Client: Which surface does my 66-residue minibinder cover? The target is a polyketide cyclase/dehydrase superfamily protein from Neisseriaceae.

Target: MSVQSRIRYTVPADIQTVWRTVTSLTDYTWRSDLVKIERLDDTQFIEHTQSGMATLFRVTQTQPPHLWAFDMENDYFSGHWTGRFTALDDNRTELDFAEDITLKKRLPRWLVRFYLYRQQQRYRRDLCRKLQNL

Starting binder: EPTLKERFIAAAEQFIRNNTEDPDDAEEHASAFKAEVAFVSEKDIPALSRLFEAFFGVPGYFADLQ

Consultant: Mainly a helical stretch, where the target's Trp110, Leu111, Phe114 and Tyr117 form a hydrophobic patch bordered by arginines. All structures and outcomes here come from computational prediction, with nothing measured in a lab. Each variant puts a substitution into the best binder so far, the incumbent, and is compared with it.

Client: Before I order p.Glu21Met, does it hurt binding?

Consultant: Yes, predicted binding suffers. The binder's loop residue Glu21 forms a salt bridge with target Arg125, whereas methionine hardly reaches that arginine. Losing the charge pair is the likely cost.

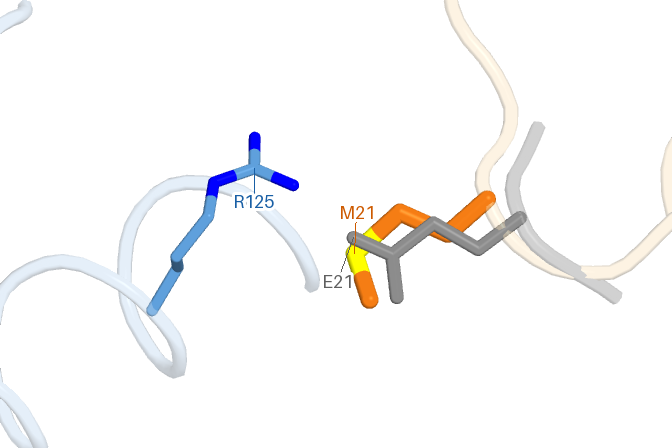
The p.Glu21Met site, with the old side chain gray, the new one orange and target Arg125 blue. Here and below, any dashes link polar atoms that lie close in one sampled model; only those that persist from model to model count as bonds in the text.

Client: How does p.Phe55Trp alter the interaction?

Consultant: The modelled interaction is greatly diminished. Phe55, in binder helix 3, nestles among target Met53, Tyr76, Leu111, Val112 and Tyr115. The larger ring may not fit in this design, but the variant has no reliable pose to confirm that.

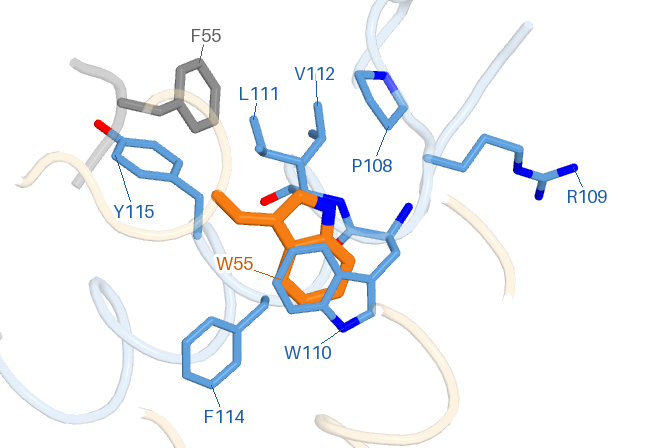
The p.Phe55Trp variant laid onto the incumbent's pose, near target Leu111, Val112 and Tyr115.

Client: Should I expect p.Phe15Val to leave binding intact?

Consultant: Expect a large change for the worse. Phe15, in binder helix 1, rests against target Phe114. Valine is probably too short to replace that aromatic contact, though the variant's placement is uncertain.

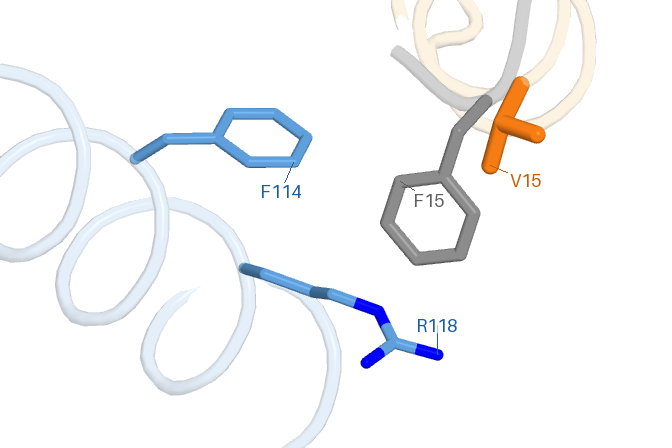
The p.Phe15Val variant laid onto the incumbent's pose, with target Phe114 and Arg118.

Client: Rank p.Glu21Arg against the incumbent: which binds more strongly?

Consultant: The incumbent, by a wide predicted margin. No dependable pose emerges, but reversing the charge opposite target Arg125 plausibly turns attraction into repulsion. That would explain why arginine fares worse than neutral methionine.

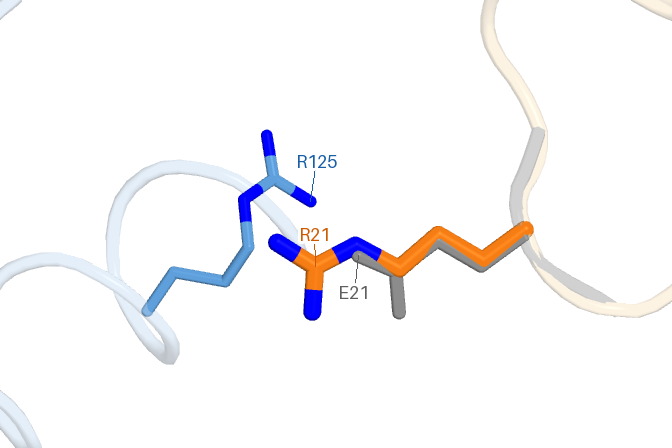
The p.Glu21Arg variant laid onto the incumbent's pose, beside target Arg125.

Client: Would you expect p.Ala54Phe to loosen the binder's hold?

Consultant: No, it tightens the predicted hold and is carried forward. Ala54, in binder helix 3, only grazes target Ser51, while phenylalanine reaches target Tyr76, probably burying more nonpolar surface. Elsewhere, binder His29 gains contact with target Arg113, and binder Phe55 loses target Val112.

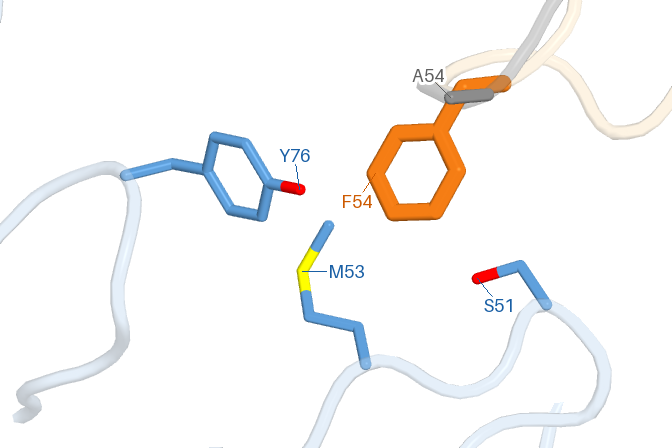
The p.Ala54Phe site, with target Ser51, Met53 and Tyr76.

Client: Before p.Phe56Asn goes on the order sheet, does it hurt binding?

Consultant: No, it is predicted to help, and this variant becomes the incumbent. Phe56, in binder helix 3, lies against target Leu111, Phe114, Tyr115 and Arg118. Asparagine gives up much of that packing, keeps the Phe114 contact and a backbone hydrogen bond to Arg118, and adds a side-chain hydrogen bond to that arginine. A polar partner apparently suits Arg118 better. Binder Phe55 also picks up target Leu107.

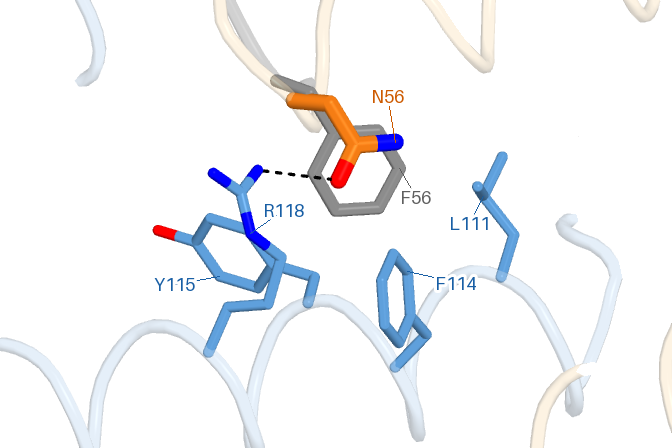
The p.Phe56Asn site, with target Leu111, Phe114, Tyr115 and Arg118.

Client: State how p.His29Phe alters the interaction.

Consultant: The computed interaction is essentially unaltered, so the incumbent stays. His29, in binder helix 2, sits against target Phe114 and Tyr117. Phenylalanine touches both, along with target Arg113, suggesting that either flat ring serves.

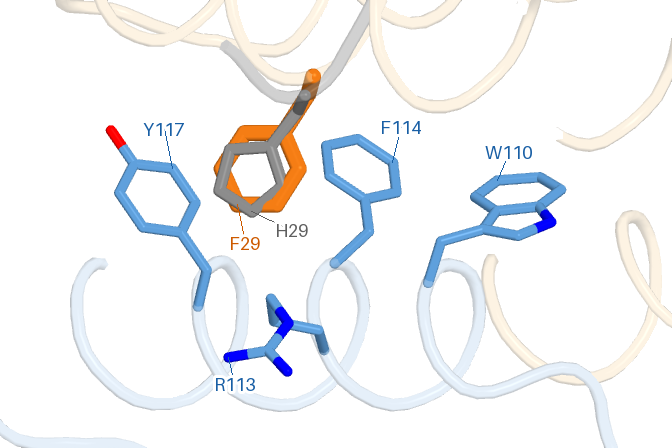
The p.His29Phe site, with target Trp110, Arg113, Phe114 and Tyr117.

Client: Does p.Ile16Val leave binding intact, or change it?

Consultant: It leaves predicted binding intact and is not adopted. Both side chains reach target Phe114 from binder helix 1, so isoleucine's extra carbon seems dispensable.

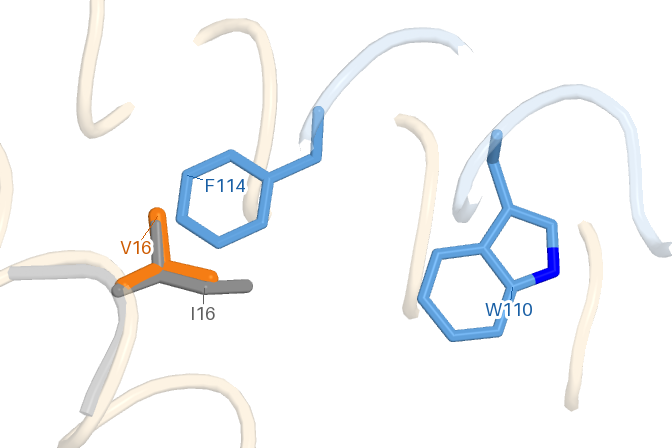
The p.Ile16Val site, with target Trp110 and Phe114.

Client: Which binds more strongly, p.Ala32Met or the incumbent?

Consultant: Neither; they look equivalent in the predictions, so alanine stays. Ala32, in binder helix 2, just brushes target Trp110. Methionine lies against target Arg113, but that added contact brings no evident benefit.

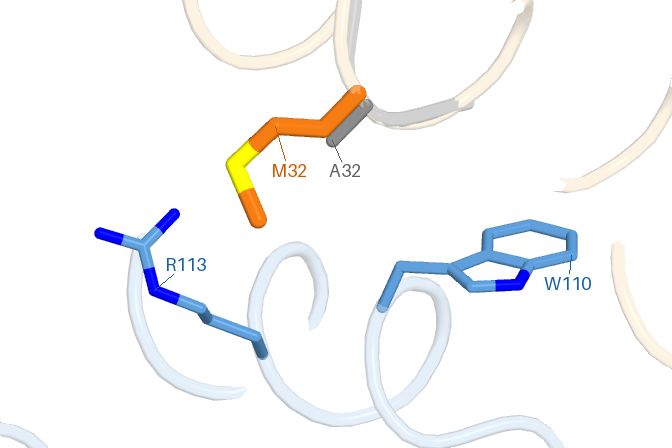
The p.Ala32Met site, with target Trp110 and Arg113.

Client: Would p.His29Asp loosen the hold?

Consultant: Yes, the modelled hold loosens sharply, and no trustworthy pose remains. Since phenylalanine is tolerated here, the likely problem is replacing a ring with a short, charged group against target Phe114 and Tyr117, where shedding its water would be costly.

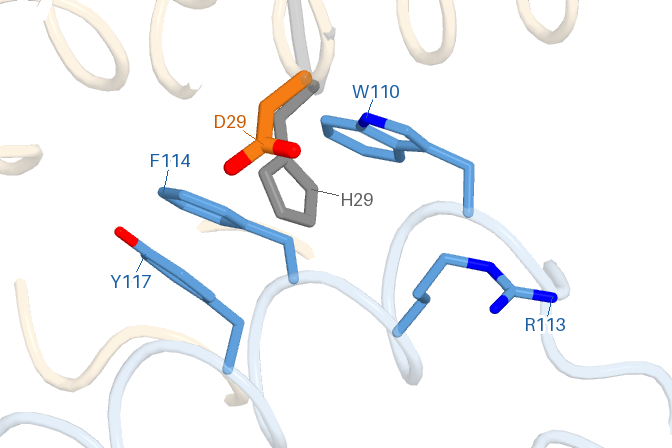
The p.His29Asp variant laid onto the incumbent's pose, with target Trp110, Arg113, Phe114 and Tyr117.

Client: Before I order p.Asn19Trp, tell me: does binding suffer?

Consultant: No, the prediction is essentially neutral, and the incumbent stands. Asn19, in binder helix 1, scarcely meets target Arg118. Tryptophan spreads over target Tyr117, Arg118, Gln121 and Arg125, and binder Asn56 gains packing against Arg118. However, binder Glu21 loses a salt bridge with target Arg124, which may offset those gains.

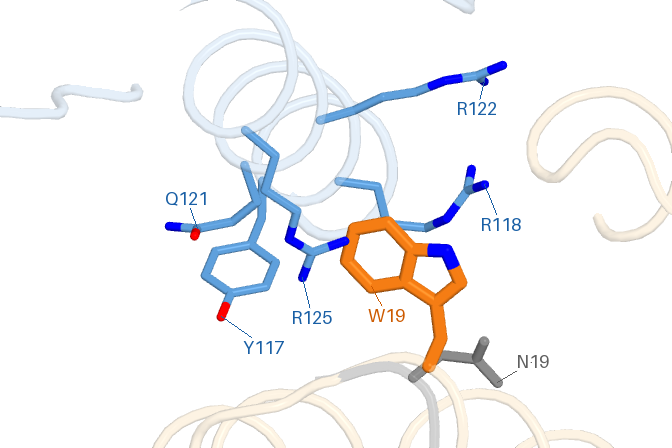
The p.Asn19Trp site, with target Tyr117, Arg118, Gln121, Arg122 and Arg125.

Client: How does p.Phe55Trp alter the interaction in the present incumbent?

Consultant: It leaves the predicted interaction about the same and is not kept. Tryptophan retains phenylalanine's contacts with target Tyr76, Leu107, Leu111 and Tyr115, and reaches target Met53, which binder Phe54 loses. The same substitution is very damaging in the starting design, so tolerance seems to depend on p.Ala54Phe+p.Phe56Asn, though neither neighbor can be credited alone.

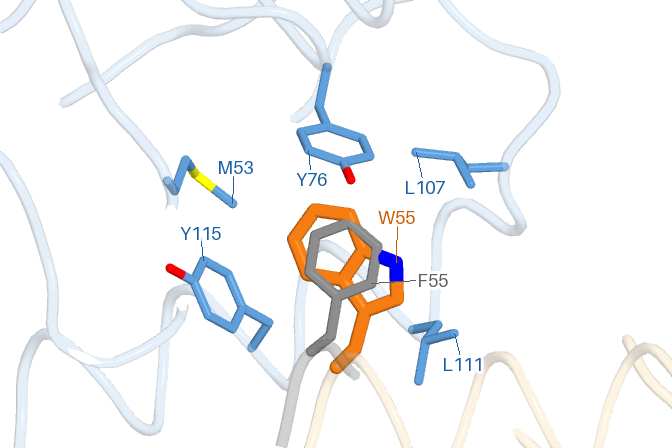
The p.Phe55Trp site, with target Met53, Tyr76, Leu107, Leu111 and Tyr115.

Client: Should I expect p.Phe33Met to leave binding intact, or change it?

Consultant: Expect a change for the better; this variant becomes the incumbent. Both side chains meet target Trp110 from binder helix 2. With methionine, binder Phe8 also reaches that tryptophan, and binder Glu36 hydrogen-bonds to its backbone. A flexible chain may let Trp110 settle in more snugly than a rigid ring allows.

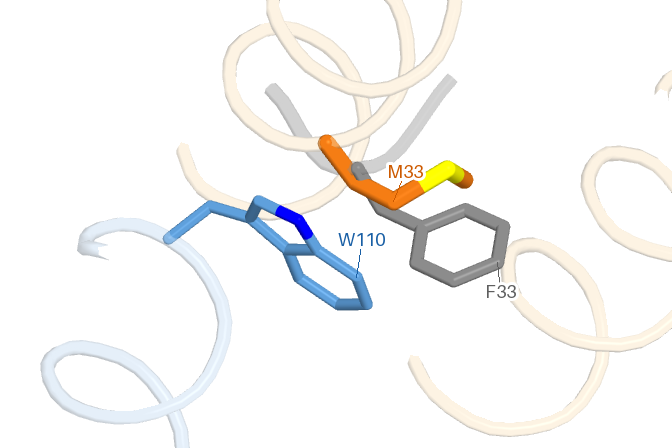
The p.Phe33Met site, with target Trp110.

Client: Rank p.Thr20Ser against the incumbent.

Consultant: Their computed binding is equivalent, so threonine stays. Either residue in this binder loop touches target Tyr117, suggesting that threonine's methyl matters little. Binder Glu21 gains a backbone hydrogen bond to Tyr117 and packing against both it and target Gln121, without a clear advantage.

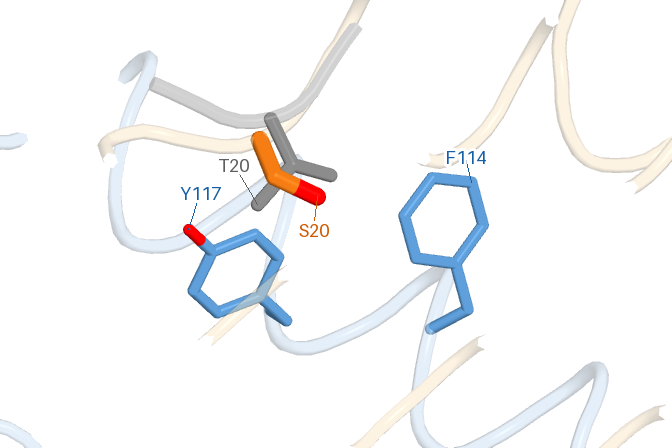
The p.Thr20Ser site, with target Phe114 and Tyr117.

Client: Would you expect p.Asp22Ser to loosen the hold?

Consultant: No, the predicted hold is unchanged, as is the incumbent. This binder loop position only skims target Tyr117 with either side chain, which may explain its tolerance. Binder Glu21 again gains a backbone hydrogen bond to Tyr117 and contact with target Gln121.

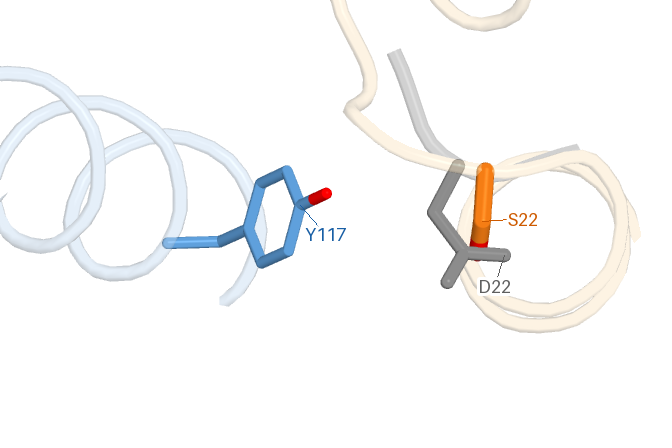
The p.Asp22Ser site, with target Tyr117.

Client: If I order p.His29Phe on the present incumbent, does it hurt binding?

Consultant: No, it is again predicted to be neutral, and histidine stays. Both rings lie against target Arg113, Phe114 and Tyr117, supporting the idea that shape matters more here than histidine's polar atoms.

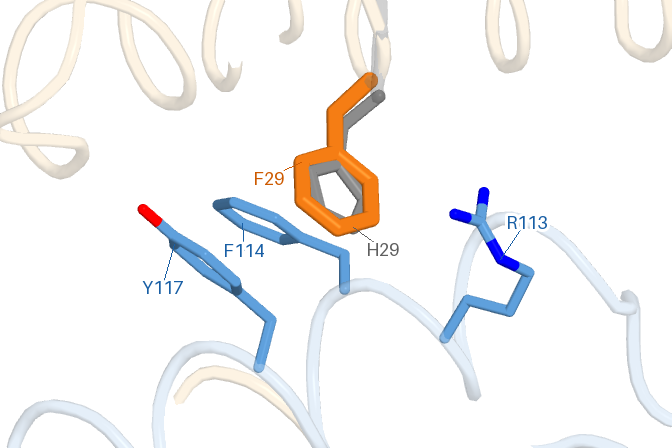
The p.His29Phe site, with target Arg113, Phe114 and Tyr117.

Client: Which design ranks highest overall?

Consultant: The one carrying p.Phe33Met+p.Ala54Phe+p.Phe56Asn. Its predicted binding is far better than the starting design's, and its interface is modelled with confidence.

Final binder: EPTLKERFIAAAEQFIRNNTEDPDDAEEHASAMKAEVAFVSEKDIPALSRLFEFFNGVPGYFADLQ

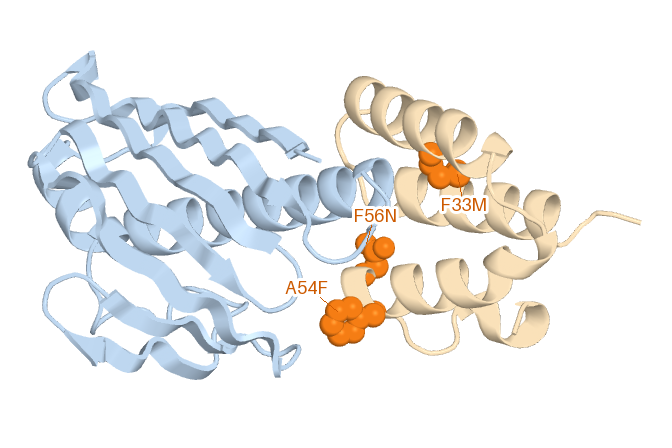
The whole final complex, with the target pale blue, the binder pale orange and the side chains of p.Phe33Met+p.Ala54Phe+p.Phe56Asn as orange spheres.

Client: So what does this target want from a binder?

Consultant: The predictions favor a nonpolar center with polar partners for the surrounding arginines. Around target Trp110, they prefer flexible methionine to phenylalanine at binder position 33, supported by binder Phe8, Glu36 and Phe52. Target Phe114 is best served by keeping binder Phe15 and a ring, histidine or phenylalanine, at binder position 29. On helix 3, binder Phe54 covers target Met53 and Tyr76, while binder Leu51 and Phe55 cover target Leu107 and Leu111.

At the arginines, the predictions favor hydrogen-bonding asparagine at binder position 56 for target Arg118, and acidic glutamate at binder position 21 for target Arg125.

In the binder, they argue against removing or reversing the charge at 21, shrinking 15 to valine, or putting aspartate at 29. Tryptophan at 55 is neutral at best and can be very costly, depending on its neighbors. The larger side chains tried at 19 and 32 add contact without improving predicted binding.